# Reworking an Antibody Interface One Substitution at a Time

## The target and the starting design

The target was an antibiotic biosynthesis monooxygenase family protein from Clostridium; the sequence used may be only one domain of it.

Target sequence: MFVVIVKNKVKVEGKEEYIDVSRKFASDMTKVDGCIDAKVLVSNQEEDVVLNYELWESEEVFKKYDGSVFLKYKPELREYFIGNITETFEV

The binder was an antibody Fv, a paired VH and VL. Residues are numbered sequentially along each chain.

Starting design: VH: EVQLVESGGGLVQPGGSLRLSCAASGFTDKLYTDHWVRQAPGKGLEWVAEFESYYKDTYYADSVKGRFTISADTSKNTAYLQMNSLRAEDTAVYYCARSQISKHPDFNDGYFDYWGQGTLVTVSS VL: DIQMTQSPSSLSASVGDRVTITCRASQSDVWYVAWYQQKPGKAPKLLIYSSSNLQSGVPSRFSGSRSGTDFTLTISSLQPEDFATYYCQQEKRSPYTFGQGTKVEIK

A model of the two together, with the target as the first chain:
Amino acid sequence: MFVVIVKNKVKVEGKEEYIDVSRKFASDMTKVDGCIDAKVLVSNQEEDVVLNYELWESEEVFKKYDGSVFLKYKPELREYFIGNITETFEV
Amino acid sequence: EVQLVESGGGLVQPGGSLRLSCAASGFTDKLYTDHWVRQAPGKGLEWVAEFESYYKDTYYADSVKGRFTISADTSKNTAYLQMNSLRAEDTAVYYCARSQISKHPDFNDGYFDYWGQGTLVTVSS
Amino acid sequence: DIQMTQSPSSLSASVGDRVTITCRASQSDVWYVAWYQQKPGKAPKLLIYSSSNLQSGVPSRFSGSRSGTDFTLTISSLQPEDFATYYCQQEKRSPYTFGQGTKVEIK
């Protein structure tokens, strides 16, 4: 199994809206073939940090994914986005 | 191999019009943004316009809004820049460039990994 | 619009020197910068994307970093083919603005 973690730094004044949209994004991601789970993790330590967690059947399945769910929500998420770091893991 | 080729540059009088083309070949990715970037003689780079292929959105630098129109014909893999009401300060080499549209997990799609060789536009009496 | 302030405007260096070029973004939400190399009569060539990622085919002597709104391009050991003009460009949003350029010349 393949894990993708995206640590997002967001504008604090828009964090609630970012979280709301991210949860819709994660909910739709759970419907994507080969995406086992997706969640939004809100940092207890850093006020401006929101994580996206995705669990995939494999890295190959993740790489073949067409991005349609993200592209649906990207305009709304971009409004409050500052920057991020992506890390991947094997389970 | 991937390639961008500009055409349509030339000499035009102030107030005139010109249409630039950017022909793309060898690209397989359907998620891209086409850009025009210009460079006046001896000067730096200035972004002019973009056409984003997924949302079909267009954006323009303030210096060209209302005068320039970017468009694309996806069946010909060609982007266009219609330039109207040309001014002397529009004199430049015009490059087309392409960026990728990020799918997930990031928003890193504002860099231009492909460039054409440029076409010269001269606006002079 | 986001302004990118690049320095120096020019520098002279010898082969083998370590060269550092900086850009500063006018807005704190600029997280990523691209760096381009341009030789006379040629199109710009992408060297570094998203502040620190080396473009495929670019020598490892090129590197990029970010500290707040300050962005740095470093050439660890300058080579004869590196004498060119370098531009930074903010990746955040259109209008995608460039620094004014840094001409790297032979000392």

Everything described here, structures and outcomes alike, was computed by a structure prediction model rather than measured, and real binding may differ.

In the starting pose, the long CDR-H3 of VH supplied most of the contacts. F107 lay against target residues F70, K74, L77, R78 and F81, while D109 formed salt bridges with target K74 and R78. P105 packed against target V6, and K103 against target D66 and G67. From CDR-H2, Y54 and Y55 covered target L71, with Y55 also touching target P75. VL held the other edge: D29 paired with target K11, W31 packed on target K9, I82 and G83, and Y32 and K92 hydrogen-bonded to the backbone of target N84 and F81, respectively. This design was the first baseline, and each variant below is compared with the baseline of its moment.

## VL K92R

The substitution K92R, in CDR-L3, was computed to be favorable, and it became the new baseline. K92 had made one side-chain hydrogen bond, to the backbone of target F81. R92 kept that bond and added another to the backbone of target R78, although it sat near the like-charged K11 of the target. Arginine's greater capacity for hydrogen bonding probably outweighed that repulsion.

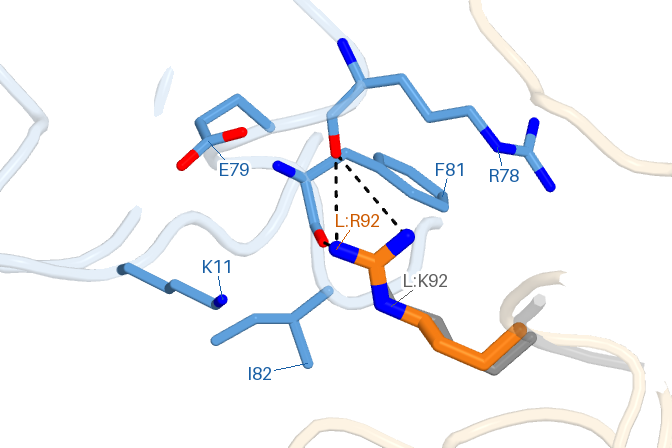
VL K92R in close-up, with the old side chain in gray, the new one in orange, and target residues K11, R78, E79, F81 and I82 in blue. Only one of the repeated predictions is pictured each time, with dashes for its possible hydrogen bonds; a bond that most other predictions lack is treated as absent in the text.

## VL W31Y + R92L

This variant joined W31Y in CDR-L1 to R92L in CDR-L3. The pair was computed to be unfavorable, so the baseline stood. W31 had packed on target K9, I82 and G83, whereas Y31 made only slight contact with target N84. L92 packed on target F81 but lost the arginine's hydrogen bonds to the backbone of R78 and F81. Both changes removed contacts, and this variant cannot divide the blame between them.

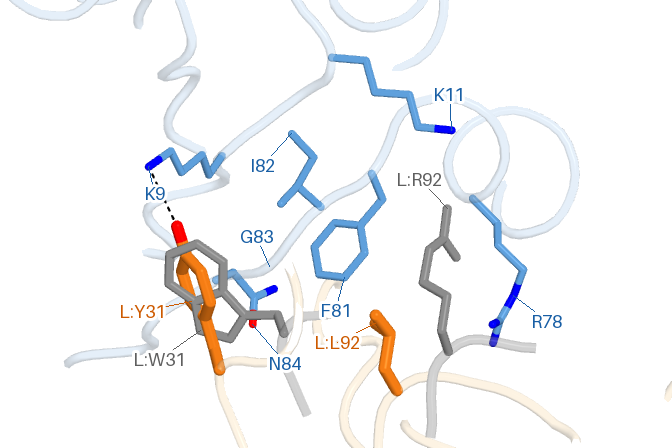
VL W31Y and R92L, shown with target residues K9, K11, R78, F81, I82, G83 and N84.

## VH S102D

S102D, in CDR-H3, was computed to be strongly unfavorable and was not kept. S102 had only brushed target F70, L71 and K74. With D102 the model no longer settled on a trustworthy pose, so there were no reliable contacts to interpret. An acid near target K74 might have looked promising on charge alone; the contacts do not explain why the prediction was so poor.

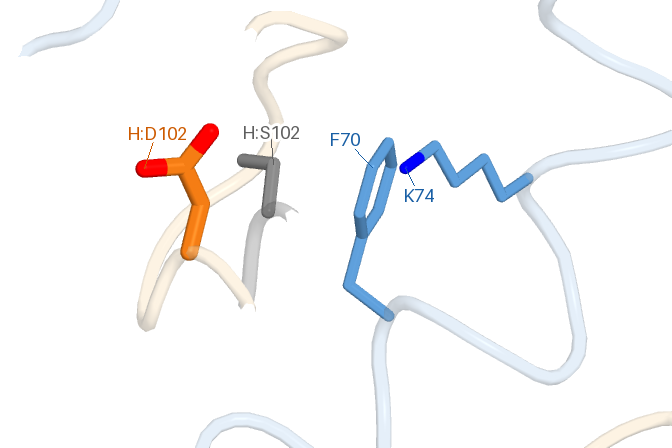
VH S102D beside target residues F70 and K74.

## VH N108F

The substitution N108F, also in CDR-H3, was computed to be favorable and was carried forward. Its own contacts do not say why: both N108 and F108 merely grazed target N84. Nearby, S102 gained a backbone hydrogen bond to target K74, while D106 and VL Y32 each lost a hydrogen bond to target N84. The benefit is best left unexplained at this stage.

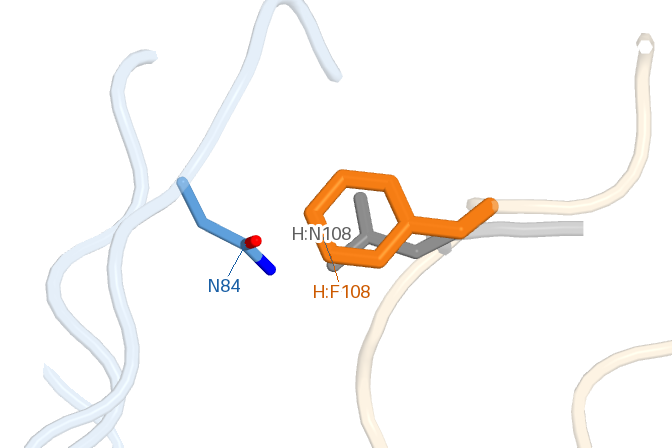
VH N108F, with target residue N84.

## VH P105Y

P105Y was computed to be favorable and gave the next baseline. P105 had packed on target V6, F25 and F70, with a backbone hydrogen bond to target N84. Y105 kept the backbone bond and the packing on V6 and F25, gave up F70, and reached target N52 and E54, hydrogen-bonding to E54. A larger side chain that is both aromatic and polar plausibly suits this mixed surface. The salt bridge between D109 and target R78 was lost, evidently a tolerable price in the model.

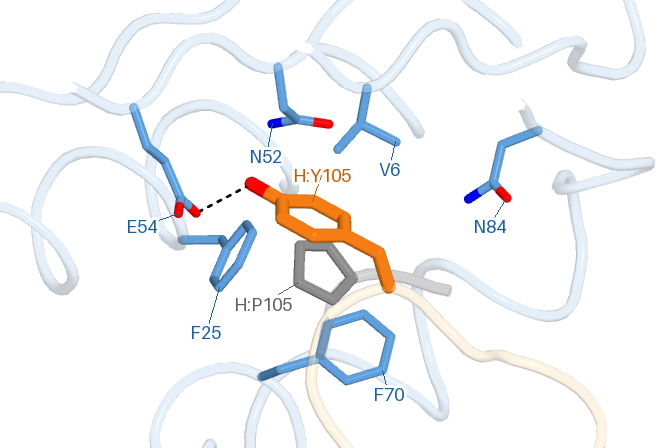
VH P105Y among target residues V6, F25, N52, E54, F70 and N84.

## VL Y32D + R92L

Here Y32D in CDR-L1 accompanied R92L in CDR-L3. Together they were computed to be strongly unfavorable, and the baseline was retained. Y32 had packed on target G83 and hydrogen-bonded to the backbone of target N84; D32 made no lasting contact. L92 only skimmed target R78, where R92 had hydrogen-bonded to the backbone of R78, E79 and F81. The two losses arrived together, so neither can be given the larger share.

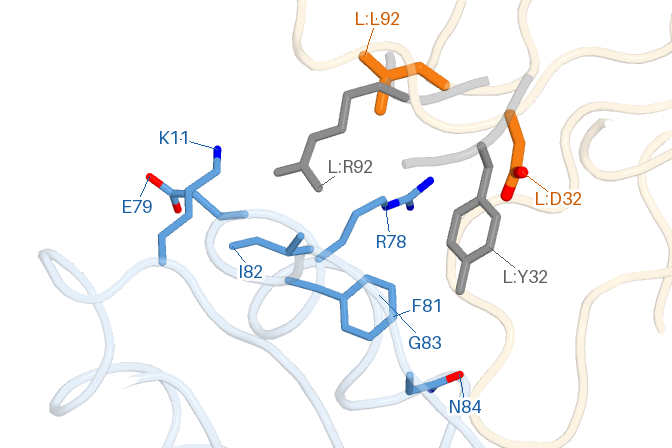
VL Y32D and R92L, with target residues K11, R78, E79, F81, I82, G83 and N84.

## VH F107E

F107E, at the centre of CDR-H3, was computed to be unfavorable and was set aside. F107 had packed on target F70, L77, R78 and F81. E107 still touched F70 and F81 and gained a backbone hydrogen bond to R78, but its packing on L77 and R78 disappeared. A charged side chain is probably a poor match for a surface lined by F70, L77 and F81, even with basic residues close by.

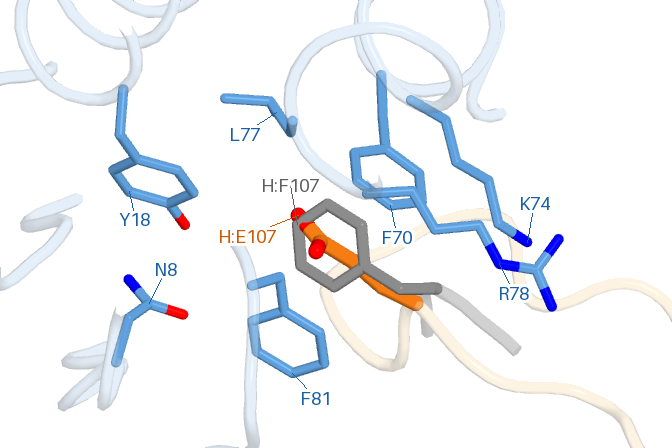
VH F107E, with target residues N8, Y18, F70, K74, L77, R78 and F81.

## VL D29N

The substitution D29N was computed to be strongly unfavorable, leaving the baseline in place. D29 had packed on target K11 and formed a salt bridge with it. N29, similar in size but uncharged, had only marginal contact with K11 and E79. Loss of the charge pair is the likely reason. Contacts shifted in VH as well, where Y55 lost its hold on target L71 and P75.

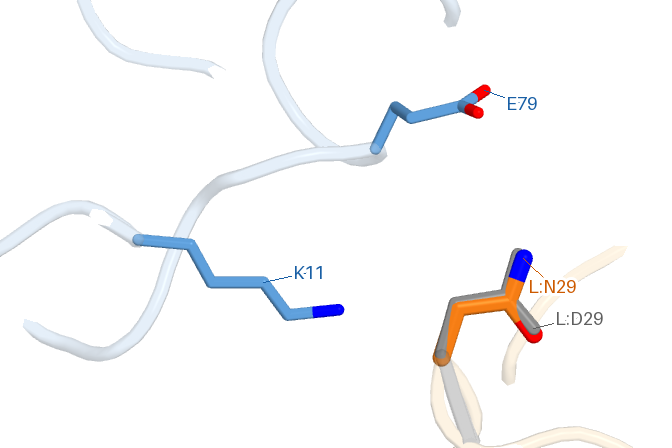
VL D29N near target residues K11 and E79, with the old binder laid onto the new pose.

## VH H104N

H104N was computed to be neutral, neither favorable nor unfavorable to any clear degree, and the baseline was kept. This is surprising from the contacts: H104 had packed on target M29, F62 and Y65 and hydrogen-bonded to target E54, while N104 had little more than a light touch on F70. The histidine's contacts, though numerous, apparently counted for little in the prediction.

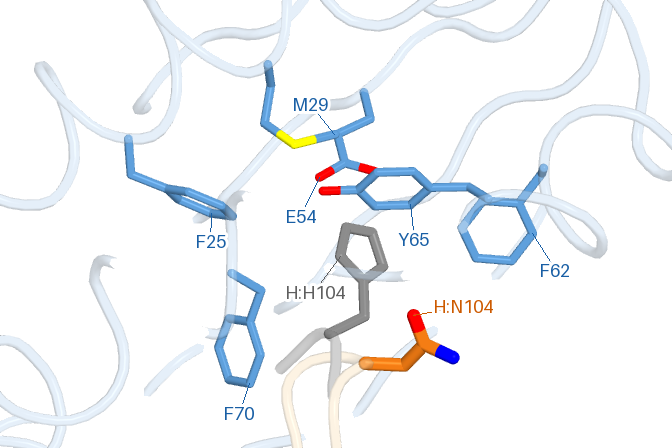
VH H104N, with target residues F25, M29, E54, F62, Y65 and F70.

## VL D29E

D29E was computed to be unfavorable, and the baseline did not change. E29 preserved both the packing and the salt bridge with target K11, so charge alone was not enough. Glutamate's longer side chain may fit less well here. Elsewhere, VH K103 lost its hydrogen bond to the backbone of target D66.

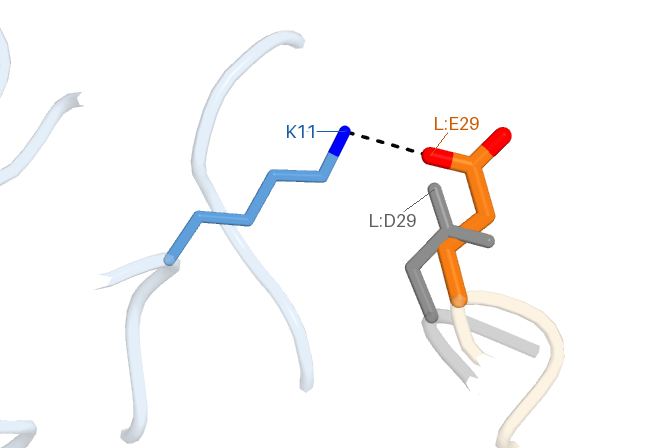
VL D29E, facing target residue K11.

## VH F108E

F108E was computed to be unfavorable and was not adopted. In the current baseline F108 packed on target R78 and F81; E108 scarcely met F81 and made no salt bridge with R78. The lost aromatic packing probably mattered more than any attraction between opposite charges.

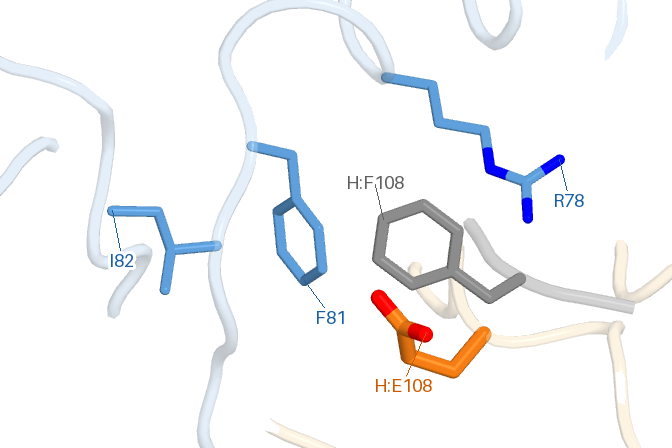
VH F108E, with target residues R78, F81 and I82.

## VH S102K

S102K was computed to be favorable and became the baseline. S102 and K102 made the same backbone hydrogen bond to target K74, so the direct contact does not account for the gain. Around it, H104 picked up packing and a backbone-to-backbone hydrogen bond with target G67, and D109 recovered its salt bridge with target R78. Whether these shifts caused the improvement is uncertain.

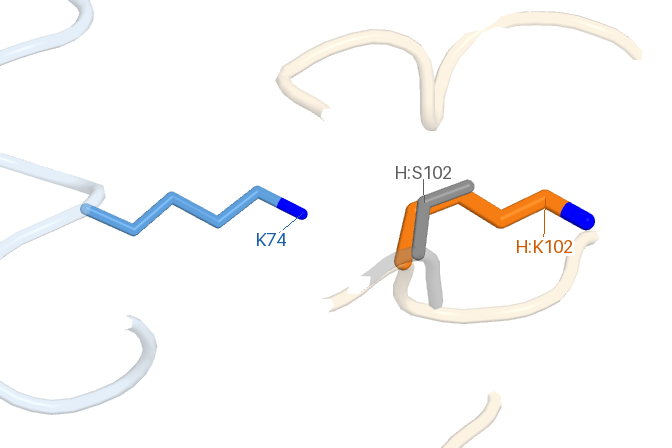
VH S102K beside target residue K74.

## VL R92M

The substitution R92M was computed to be strongly unfavorable, and R92 stayed. Its side chain had hydrogen-bonded to the backbone of target R78, E79 and F81. M92 kept only a hydrogen bond from its own backbone to R78. Relieving the like charge near target K11 did not compensate, presumably because methionine's nonpolar side chain could not replace the lost hydrogen bonds.

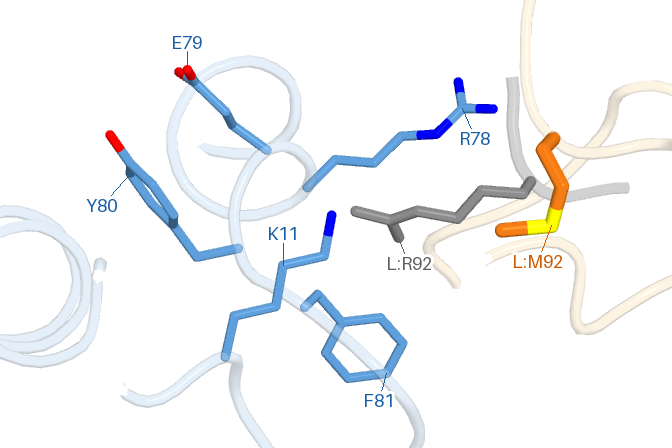
VL R92M, with target residues K11, R78, E79, Y80 and F81.

## VH S53G + K103R

This variant combined S53G in CDR-H2 with K103R in CDR-H3. The pair was computed to be favorable and was carried forward. Position 53 had no lasting target contact before or after. R103 retained the packing on target G67 and L71 but lost K103's hydrogen bond to the backbone of D66, while Y55 gained one to the backbone of target K72. The contacts neither settle the cause nor show which substitution helped.

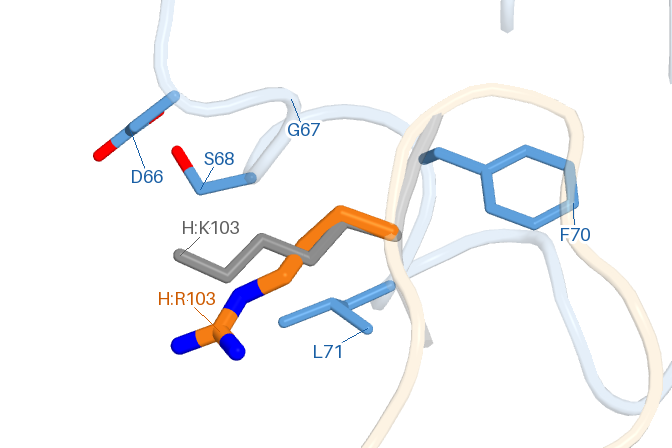
VH K103R, with target residues D66, G67, S68, F70 and L71.

## VH H104Y

H104Y was computed to be unfavorable, so H104 remained. Y104 held on to the hydrogen bond with target E54 and packed on E54, F62, Y65 and G67, but lost M29 and the backbone bond with G67. Contacts from VL W31 and Y32 to target G83 and N84 also fell away. The bulkier tyrosine may have disturbed the wider fit.

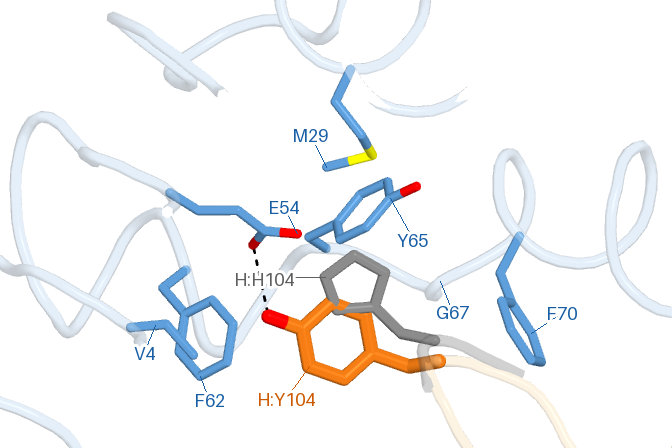
VH H104Y, with target residues V4, M29, E54, F62, Y65, G67 and F70.

## The final design

The best design was the baseline set by S53G + K103R. It also carried S102K, P105Y and N108F in VH and K92R in VL, and was computed to be far more favorable than the starting design, with a confidently predicted interface.

Final design: VH: EVQLVESGGGLVQPGGSLRLSCAASGFTDKLYTDHWVRQAPGKGLEWVAEFEGYYKDTYYADSVKGRFTISADTSKNTAYLQMNSLRAEDTAVYYCARSQIKRHYDFFDGYFDYWGQGTLVTVSS VL: DIQMTQSPSSLSASVGDRVTITCRASQSDVWYVAWYQQKPGKAPKLLIYSSSNLQSGVPSRFSGSRSGTDFTLTISSLQPEDFATYYCQQERRSPYTFGQGTKVEIK

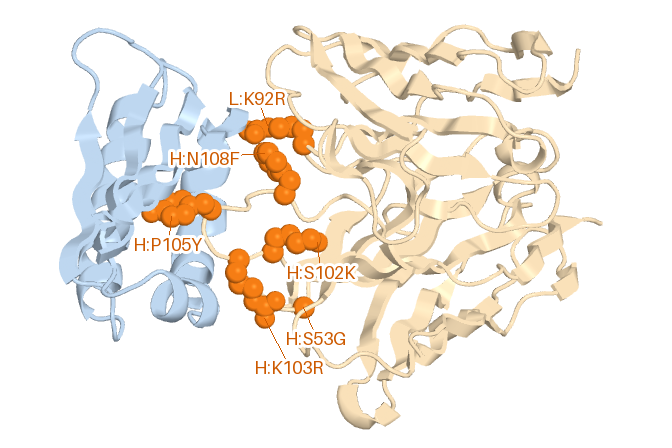
The whole final complex, with the target in pale blue, the binder in pale orange, and side chains that differ from the start as orange spheres.

## What this target wants from a binder

The predictions favor a CDR-H3 that presents aromatic side chains to the target. Phenylalanine at VH 107 and 108 outperformed glutamate at both, so acids are best avoided there despite the nearby R78. Tyrosine at VH 105, facing V6, F25, N52 and E54, was preferred to proline. At VH 102, lysine was favored over serine and aspartate was strongly disfavored, for reasons the contacts leave open. VH 104 tolerated asparagine but not the larger tyrosine.

On the VL side, position 29 calls for a short acid to pair with K11: removing the charge was computed to be very costly, and lengthening the side chain also hurt. Position 92 favors arginine, whose side chain can hydrogen-bond to the backbone around R78 to F81; methionine alone was strongly unfavorable, and leucine appeared only in unfavorable pairs. Those pairs also make W31 and Y32 sensible to keep, though neither was tested alone. The value of G53 and R103 is likewise known only in combination.